The residue that stands out at this site is a lysine on a target helix. It has greasy neighbors, an aspartate close by, and a long charged side chain that a binder can either pair with or waste. The target is HrcA, the heat-inducible transcription repressor from Lactococcus lactis subsp. cremoris, which represses heat-shock genes. Structures and outcomes here are all computed, not measured: each binding call is a prediction that rests on scoring a modeled interface.

Target sequence: MITERQRQILNLIVSLYAKDHTPIGSKSLLDSIQASSATIRNDMKALERLGLIQKEHTSSGRIPSVSGYKYFVENVIQLEEFSQNDLFKVMKAFDGDFYRLSDLFKTAAKSLSELTGLTSFVLNAPQRDQQLVSFEMVILDNHSVLSVITLGTGEVRTNQFILPKSMTEADLAVFSNLVKERLVGKKVIDIHYTLRTEIPQIVQRYFKVTSEVLQLFESIFDDLFKEHLTVAGRKNIFDYATDNLAELYKLFSDDERMLHEIREITNNDEMRAVKFDNDEKFMKNLTIISQKFVIPYRGFGTLTVVGPVEMDYQRTLSVLDLVAKVLTMKLSDYYRYLDGNHYEISK

Starting binder, a 90-residue minibinder: DRDFDRFDRFFRRFLRDRDRDKDDDDDDDLSLFFLFFFIFRIYSKLDDIYTAMILFFHKNGVDDDELYEFEDEMDGYFDILRRLFYFLMR

Structure prediction before any mutation:
């Protein structure tokens, strides 16, 4: 617990250091804090004793520690409204009609990366809570079949496969009807359950070639549980990585690992989550910030940025909020146009 | 609904006055800037309330019909604000 004056001093040190990365001395604070130079020095000493600021190796000034940044973000930061210039840039980036959901997410990720200088990630609502909206099969030639799955998020999944030799076109029609009757309208998580319980019994009743049909269900629906991560600004890693570049590159090259990190830090009832530098080697001198955004009728997606622990937190959080709000606006338009009606949202 | 009626009257008057002053670039820029920013601030606050309510409903397991009706009502308000934004962006 620190005094109000000590909070003001920490806020100034973080803000000033974010702008030019120059260690802060007590003299730099005199114009902004109504206190004697001696009082400011004593307050800085108290902050240092608490581990919130630290002496820079080559200077008598002080810089925020990792603990200091964490305390600042959790207890001190006063979020500012978005910049009018940033609003115009974001609205301009989203200008026009969007006919593909992926383009909206790419635009959001790009806007985040360009405005913050950080690496950004956009993730749709959790896949398990989404509904299977439609299923279609298209025979492409004698033996080649395309399956098309549409989810409640508007996401489309396709599989192209060779029709098993033991199956006829009549079998394929029965298969398609079974999917439409038993799986369409269900949440992805409930499809997983149904595929392991009800479907094997039903397949035995309707098909002579049960093994091949069950394999077909598996190959079409296995990918349904995989989530897609939209990324921008991967190259910005070179501006903020330190001696962890190889590990960070491995993380950004492994979508499943990055998805795990994002889902882990956002697995709570909070709209915003911040993960600071910790014992994990890839997190050295880094901060991950995730912010949920509402997808109308469909739950929450997430916007995530990764950058140095010394980032400008006020600006970064403001840009996240701004992009989240504009993205929600454009998603509302997208879904209004797509179906002309609203859906019920999953529980 | 009274707040939306007052806003609608204000906005219509603002557009009428802007058209009369069309030849003054500096005044036009300031007027468009204030209106654009004002409408986005309203949208931002409405979105904050919407987000808080959606989070509350998900946490407390509100009936799907009630959630759908709330989403429909909010969509109506958001549609008005979005149309105003798109008009100002042209």
């Amino acid at each position: 617990m620190i005094t109000e004056r000590q909070r003001q001093i920490l806020n100034l040190i973080v803000s000033l250091y974010a702008k030019d990365h120059t260690p802060i001395g007590s003299k730099s604070l005199l114009d902004s804090i109504q206190a004697s130079s001696a009082t400011i020095r004593n307050d800085m000493k108290a902050l240092e004793r608490l581990g919130l600021i630290q002496k820079e190796h080559t200077s008598s000034g002080r810089i925020p520690s990792v603990s200091g940044y964490k305390y600042f973000v959790e207890n001190v930061i006063q979020l500012e409204e978005f910049s009018q210039n940033d609003l115009f840039k974001v609205m301009k980036a989203f200008d026009g009609d969007f006919y593909r959901l992926s383009d909206l997410f790419k635009t959001a990720a790009k806007s985040l990366s360009e405005l913050t200088g950080l690496t950004s990630f956009v993730l749709n609502a959790p896949q398990r809570d989404q509904q299977l909206v439609s299923f279609e099969m298209v025979i492409l030639d004698n033996h080649s079949v395309l399956s098309v799955i549409t989810l409640g998020t508007g996401e489309v999944r396709t599989n192209q496969f060779i029709l098993p030799k033991s199956m006829t076109e009549a079998d394929l029609a029965v298969f398609s009807n079974l999917v439409k009757e038993r799986l369409v309208g269900k949440k992805v998580i409930d499809i997983h359950y149904t595929l392991r319980t009800e479907i094997p019994q039903i397949v035995q009743r309707y098909f002579k070639v049960t093994s091949e049909v069950l394999q077909l269900f598996e190959s079409i629906f296995d990918d349904l549980f995989k989530e897609h991560l939209t990324v921008a600004g991967r190259k910005n890693i070179f501006d903020y990585a330190t001696d962890n570049l190889a590990e960070l590159y491995k993380l950004f090259s492994d979508d499943e690992r990055m998805l795990h990190e994002i889902r882990e830090i956002t697995n709570n009832d909070e709209m915003r989550a911040v993960k600071f530098d910790n014992d994990e080697k890839f997190m050295k001198n880094l901060t991950i910030i995730s912010q949920k955004f509402v997808i109308p009728y469909r739950g929450f997606g997430t916007l995530t940025v990764v950058g140095p622990v010394e980032m400008d937190y006020q600006r970064t959080l403001s840009v996240l909020d701004l992009v989240a709000k504009v993205l929600t606006m454009k998603l509302s338009d997208y879904y209004r146009y797509l179906d002309g009606n609203h859906y019920e949202i999953s529980k | 609904d009274r707040d939306f009626d007052r806003f609608d009257r204000f906005f219509r008057r603002f557009l009428r006055d802007r058209d009369r002053d069309k030849d003054d670039d500096d005044d036009d820029d300031l007027s468009l800037f204030f209106l654009f920013f004002f409408i986005f601030r309203i949208y931002s606050k409405l979105d904050d309330i919407y987000t808080a309510m959606i989070l509350f409903f998900h946490k407390n397991g509100v009936d799907d019909d009630e959630l759908y009706e709330f989403e429909d009502e909010m969509d109506g308000y958001f549609d008005i604000l979005r149309r105003l934004f798109y008009f100002l962006m042209r």

The lysine is Lys325. In the starting model, binder Tyr43, Ser44, Asp47 and Asp48 surround it. Binder positions 33 to 59 below lie in the second helix, 64 to 89 in the third, and 62 and 63 in the loop between. Each variant is compared with the parent sequence, meaning the best design so far.

## Variant 1: positions 43, 64 and 85

After p.Tyr43Arg + p.Asp64Gly + p.Phe85Ser, the predicted affinity for the target is much lower. In the parent sequence, Tyr43 packs on target Lys325 and Met329 and its side chain hydrogen-bonds to their backbone, while Phe85 packs on Met91 and Met329. Asp64 has no steady contact. The variant gets no reliable model, so its new contacts can't be read. Arginine near Lys325 probably adds charge repulsion. The parent stays.

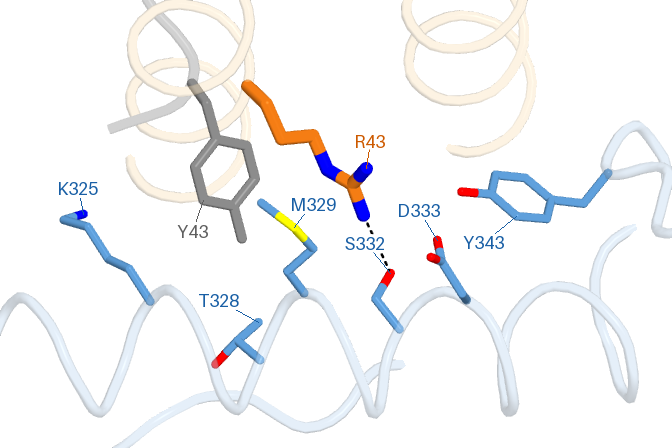
Close-up of p.Tyr43Arg near target Lys325, Met329 and Asp333, with the old side chain gray, the new one orange and the target's residues blue. Here and below, any dashes link polar atoms that lie close in one sampled model; some don't hold up in repeat predictions, and the text doesn't count them.

## Variant 2: positions 47, 64, 71 and 85

p.Asp47Glu + p.Asp64Lys + p.Glu71Leu + p.Phe85Tyr appears to impair predicted binding to the target severely. Asp47 packs on Lys325, and the Glu71 side chain hydrogen-bonds to the backbone of target Tyr297. Again the interface can't be modeled with confidence. Leucine can't make Glu71's hydrogen bond, which may contribute. The parent is unchanged.

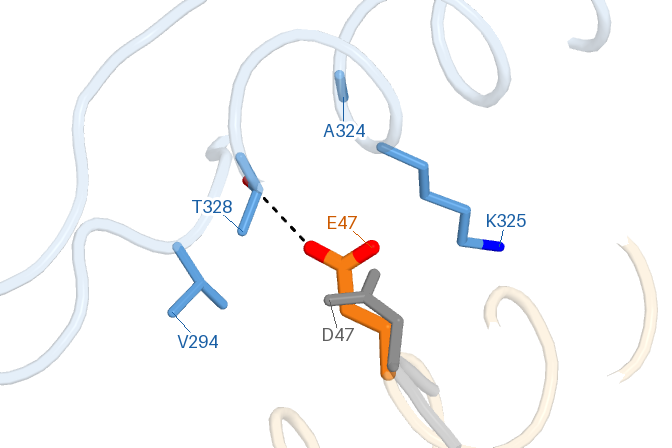
Close-up of p.Asp47Glu with target Val294, Lys325 and Thr328.

## Variant 3: positions 47, 62 and 68

In the event of p.Asp47Tyr + p.Val62Ala + p.Tyr68Asp, predicted affinity for the target will probably increase. Tyr47 still packs on Lys325, adds Val294 and Thr328, and hydrogen-bonds through its side chain to the Val294 backbone. Asp68 keeps only a faint touch on Tyr297, where Tyr68 had packed, and position 62 contacts nothing before or after. The likely reason is that a large aromatic side chain covers more of this surface than aspartate can. All three substitutions carry forward.

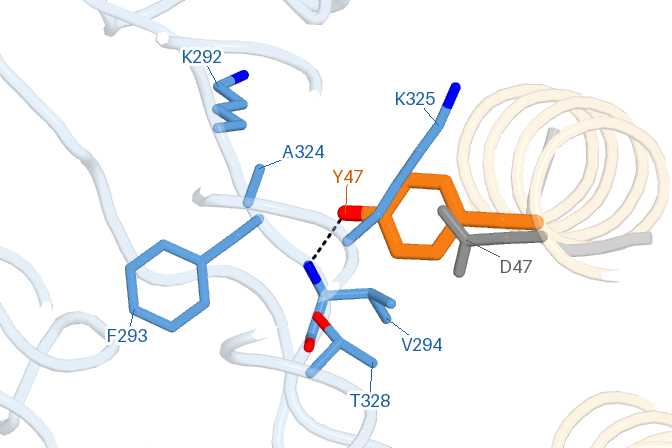
Close-up of p.Asp47Tyr with target Val294, Lys325 and Thr328.

## Variant 4: positions 43, 47 and 75

Where p.Tyr43Phe + p.Tyr47Leu + p.Asp75Tyr is made, this binder's predicted affinity slips a long way. Phe43 and Leu47 keep their parents' packing but lose the side-chain hydrogen bonds to target backbone. Tyr75 trades a salt bridge with Arg336 for broad packing from Pro296 to Tyr343. The missing hydroxyls at 43 and 47 may matter, though the three changes can't be separated. The parent stays.

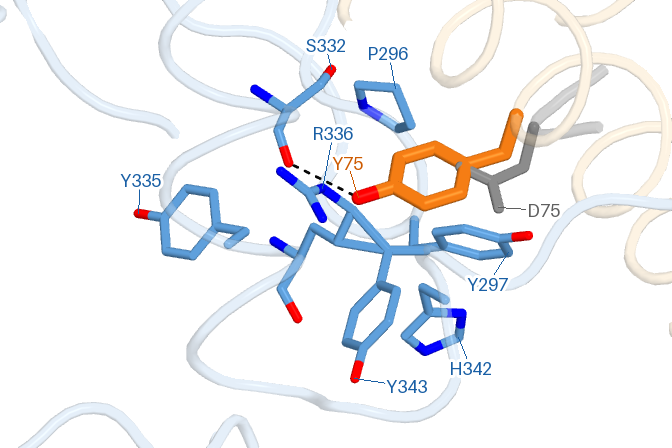
Close-up of p.Asp75Tyr with target Pro296, Tyr297, Ser332 and Arg336.

## Variant 5: positions 40, 44 and 83

The predicted binding outcome for p.Phe40Leu + p.Ser44Trp + p.Arg83Met, with the parent sequence as the point of comparison, is a heavy loss. Phe40 sits among Phe82, Leu87, Leu322, Val326 and Met329; Leu40 keeps only Leu87. Trp44 gains Phe82 but gives up Ser44's hydrogen bond to Lys325. Position 83 has no steady contact either way. The binder also shifts on the target, perhaps because leucine fills less of this greasy pocket. Nothing carries forward.

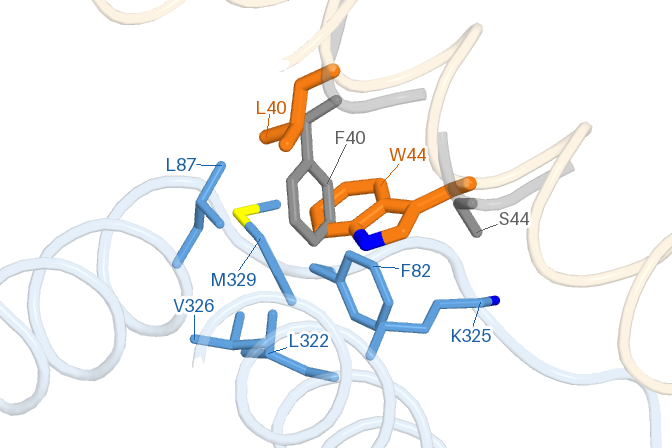
Close-up of p.Phe40Leu and p.Ser44Trp with target Phe82, Leu87, Leu322 and Lys325.

## Variant 6: positions 33, 63, 75 and 82

After p.Phe33Ala + p.Asp63Ser + p.Asp75Asn + p.Arg82Lys, the predicted affinity for the target is about the same. Ala33 loses Phe33's packing on Phe88, and Asn75 drops the salt bridge with Arg336. Residue 63 has no steady contact in either design. Lys82 keeps the salt bridge with Asp333 and adds a hydrogen bond to Ser332, plausibly because it preserves the positive charge. The parent stays as it was.

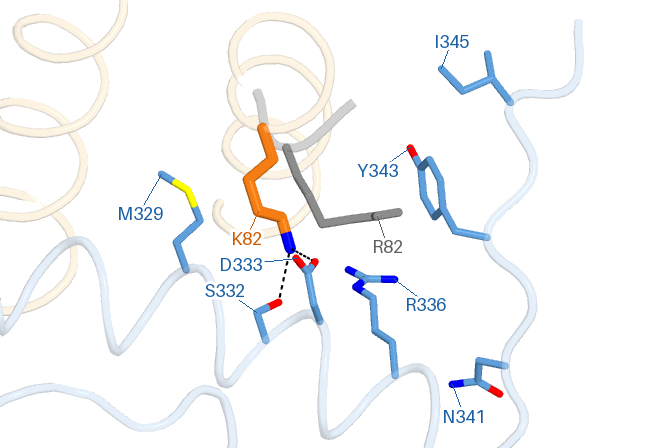
Close-up of p.Arg82Lys with target Met329, Ser332, Asp333 and Arg336.

## Variant 7: positions 37, 44 and 82

p.Phe37Leu + p.Ser44Asp + p.Arg82Asp appears to impair predicted binding to the target. Leu37 keeps Gln84 but loses Leu87 and Phe88. Asp44 forms a salt bridge with Lys325, yet sits near the like-charged Asp321. Asp82 now faces Asp333, where Arg82 had made a salt bridge, and that repulsion is a reasonable suspect. The parent is kept.

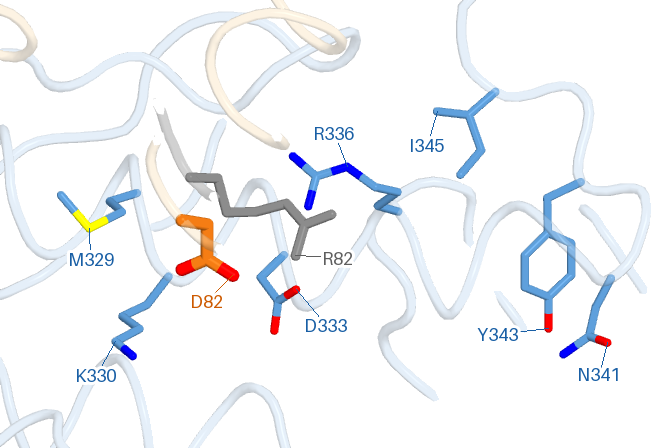
Close-up of p.Arg82Asp with target Met329, Asp333 and Arg336.

## Variant 8: positions 37, 55 and 75

In the event of p.Phe37Val + p.Leu55Arg + p.Asp75Asn, predicted affinity for the target will probably increase. Val37 packs on Phe82 and Gln84. Arg55 keeps Met271 and Phe300, and its side chain now hydrogen-bonds to the Asp269 backbone. Asn75 swaps the Arg336 salt bridge for a hydrogen bond to Ser332 and packing on Pro296. A positive side chain plausibly suits the acidic stretch at Asp269 and Glu270. All three substitutions join the parent.

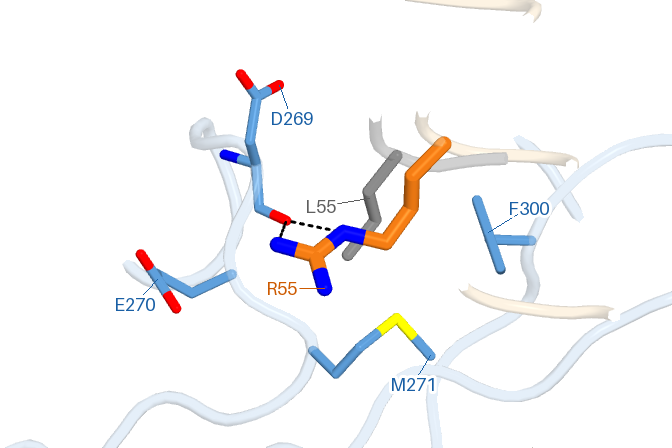
Close-up of p.Leu55Arg with target Asp269, Glu270, Met271 and Phe300.

## Variant 9: positions 41, 72 and 82

Where p.Arg41Val + p.Asp72Asn + p.Arg82His is made, this binder's predicted affinity slips. Val41 loses the salt bridge with Glu81, Asn72 loses the hydrogen bond to Tyr297, and His82 exchanges the Asp333 salt bridge for a hydrogen bond to Ser332. The pose moves too. Uncharged valine can't pair with Glu81, which may be part of the cost. The parent stays.

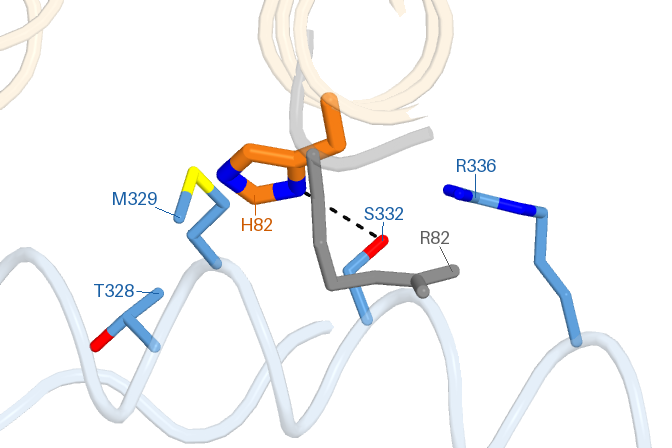
Close-up of p.Arg82His with target Met329, Ser332 and Arg336, the old binder laid onto the new pose.

## Variant 10: positions 33, 40 and 54

The predicted binding outcome for p.Phe33Gln + p.Phe40Lys + p.Ile54Asp, with the parent sequence as the point of comparison, is a heavy loss. In the parent, Phe33 packs on Gln84, Phe40 on the greasy Phe82, Leu87, Leu322 and Val326, and Ile54 on Phe300. The variant's own contacts can't be trusted. Putting charge at 40 and 54, against hydrophobic surface, is the likely problem. None of it is kept.

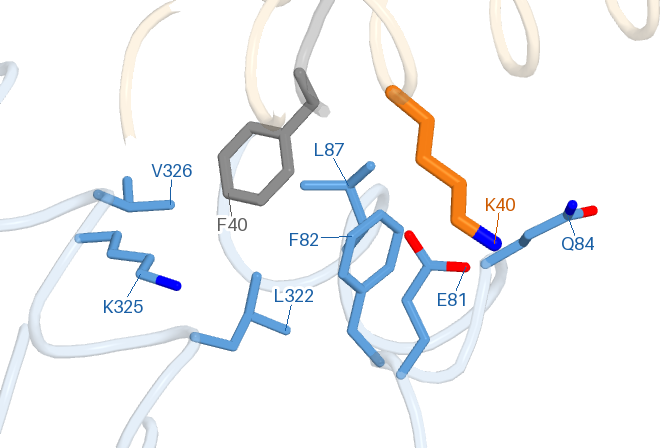
Close-up of p.Phe40Lys with target Phe82, Leu87, Leu322 and Val326, the variant laid onto the earlier design's pose.

## Variant 11: positions 40, 44 and 47

After p.Phe40Tyr + p.Ser44Val + p.Tyr47Lys, the predicted affinity for the target is much lower. Here too, no dependable model comes out. What's at stake is Phe40's greasy pocket, Ser44's hydrogen bond to Lys325, and Tyr47's packing on Lys325 and Thr328. Lysine at 47 probably repels Lys325. The parent is unchanged.

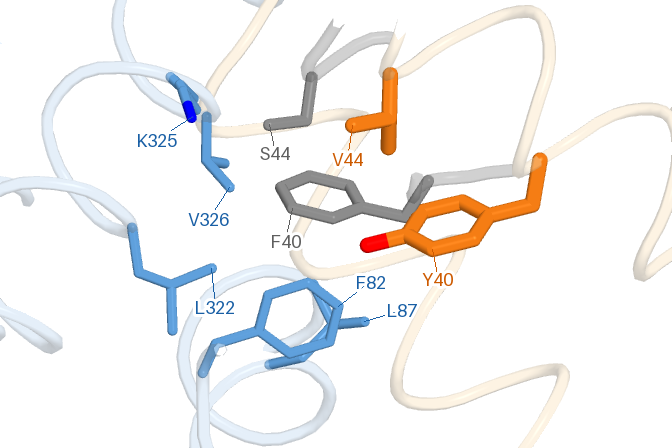
Close-up of p.Phe40Tyr and p.Ser44Val with target Phe82, Leu87, Leu322 and Lys325, the variant laid onto the earlier design's pose.

## Variant 12: positions 36, 48, 71 and 82

p.Phe36Ile + p.Asp48Glu + p.Glu71Asp + p.Arg82Ile appears to impair predicted binding to the target. Ile36 loses Leu87 and Met91, and Asp71 loses the hydrogen bond to the Tyr297 backbone. Glu48 keeps the Lys325 salt bridge, while Ile82 keeps Met329 but not Asp333. Smaller side chains at 36 and 71 may simply fall short. The parent stays.

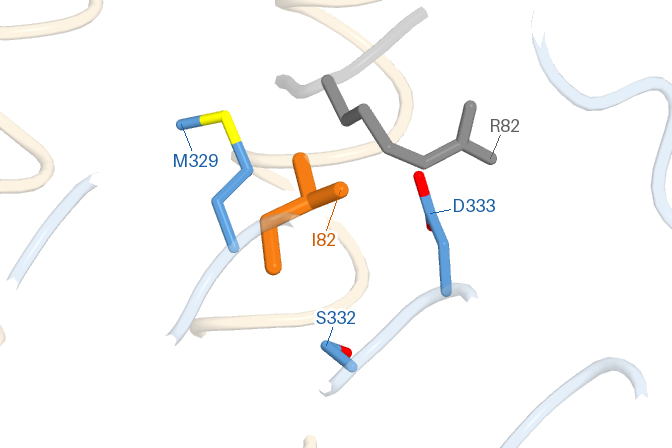
Close-up of p.Arg82Ile with target Met329, Ser332 and Asp333.

## Variant 13: positions 33, 68, 73 and 86

In the event of p.Phe33Val + p.Asp68Ile + p.Glu73Phe + p.Tyr86Asp, predicted affinity for the target will probably increase. Val33 packs on Phe88 instead of Gln84, Ile68 grazes Tyr297 much as Asp68 did, and residue 73 has no steady contact before or after. Asp86 even gives up a hydrogen bond to the Phe94 backbone and sits near the like-charged Asp95. These contacts don't explain the gain. All four substitutions carry forward.

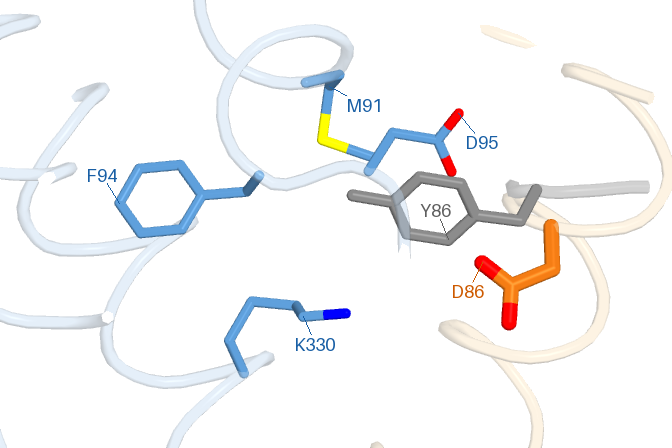
Close-up of p.Tyr86Asp with target Met91, Phe94 and Asp95.

## Variant 14: positions 48, 78 and 82

Where p.Asp48Ser + p.Phe78Glu + p.Arg82Leu is made, this binder's predicted affinity is roughly preserved. Ser48 loses the Lys325 salt bridge, and Leu82 loses the one with Asp333 but still packs there and on Met329. Glu78 adds a hydrogen bond to Ser332, which may offset some of the loss. The parent stays.

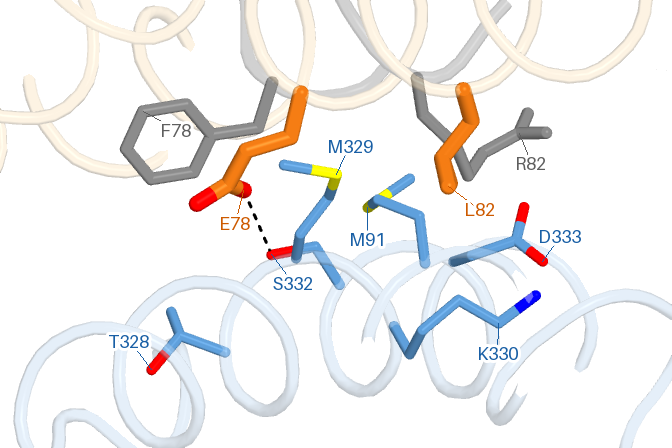
Close-up of p.Arg82Leu and p.Phe78Glu with target Met329, Lys330, Ser332 and Asp333.

## Variant 15: positions 33, 43, 55 and 89

The predicted binding outcome for p.Val33Trp + p.Tyr43Thr + p.Arg55Leu + p.Met89Lys, with the parent sequence as the point of comparison, is a loss. Trp33 gains Gln84 and Leu87, and Lys89 gains a salt bridge with Asp95. Leu55 packs more widely but loses the hydrogen bond to the Asp269 backbone, and Thr43 loses every steady contact. Threonine is probably too small to stand in for tyrosine. The parent is kept.

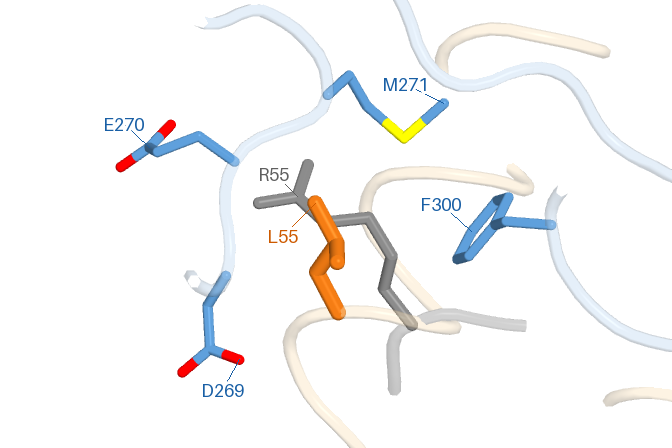
Close-up of p.Arg55Leu with target Asp269, Glu270, Met271 and Phe300.

## Variant 16: positions 36, 50, 75 and 89

After p.Phe36Tyr + p.Tyr50Glu + p.Asn75Asp + p.Met89Gln, the predicted affinity for the target is lower. Tyr36 keeps Phe36's packing. Glu50 barely reaches Val294, Asp75 regains the Arg336 salt bridge but loses Pro296 and Ser332, and Gln89 has only weak contacts. Charged glutamate is likely a poor match for Val294. The parent stays.

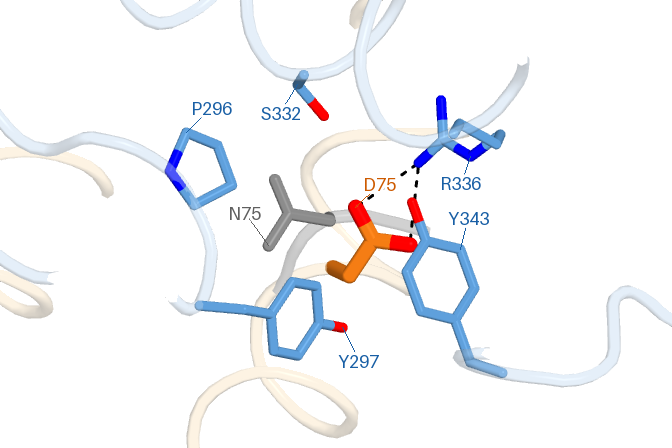
Close-up of p.Asn75Asp with target Pro296, Tyr297, Ser332 and Arg336.

## Where the sequence ends up

The best design overall is the one from variant 13, predicted to bind far better than the start, with a confidently modeled interface.

Final binder sequence: DRDFDRFDRFFRRFLRDRDRDKDDDDDDDLSLVFLFVFIFRIYSKLYDIYTAMIRFFHKNGADDDELIEFEDFMNGYFDILRRLFDFLMR

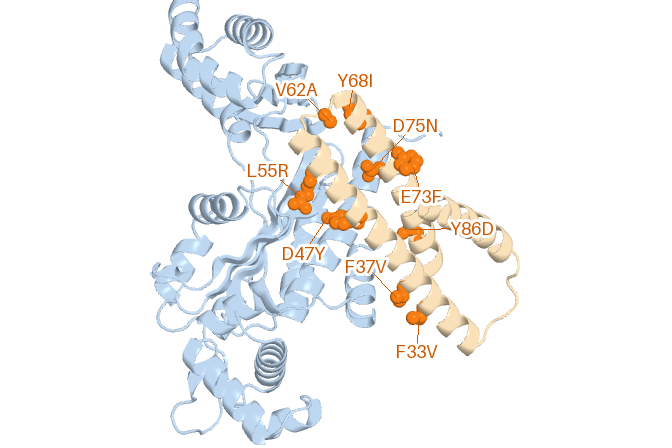
The whole final complex, target pale blue and binder pale orange, with side chains that differ from the start shown as orange spheres.

## What this target wants from a binder

The predictions favor an aromatic core on the second helix. Keep Phe40 in the pocket of Phe82, Leu87, Leu322 and Val326: leucine, lysine and tyrosine there all appear in losing variants. Phe36 also looks worth keeping.

Around Lys325, they favor tyrosine at 43 and 47, for both packing and hydrogen bonds, and serine at 44. Avoid adding positive charge here. At 55, arginine looks better than leucine beside Asp269, though other substitutions always came with it.

On the third helix, Glu71 and Asp72 serve Tyr297, and Phe85 covers Met91 and Met329. Position 82 tolerates lysine or leucine in the variants that hold level, but aspartate facing Asp333 looks unwise. Position 33 seems forgiving of small side chains.

Most substitutions came in groups, so treat these as leads, not isolated effects.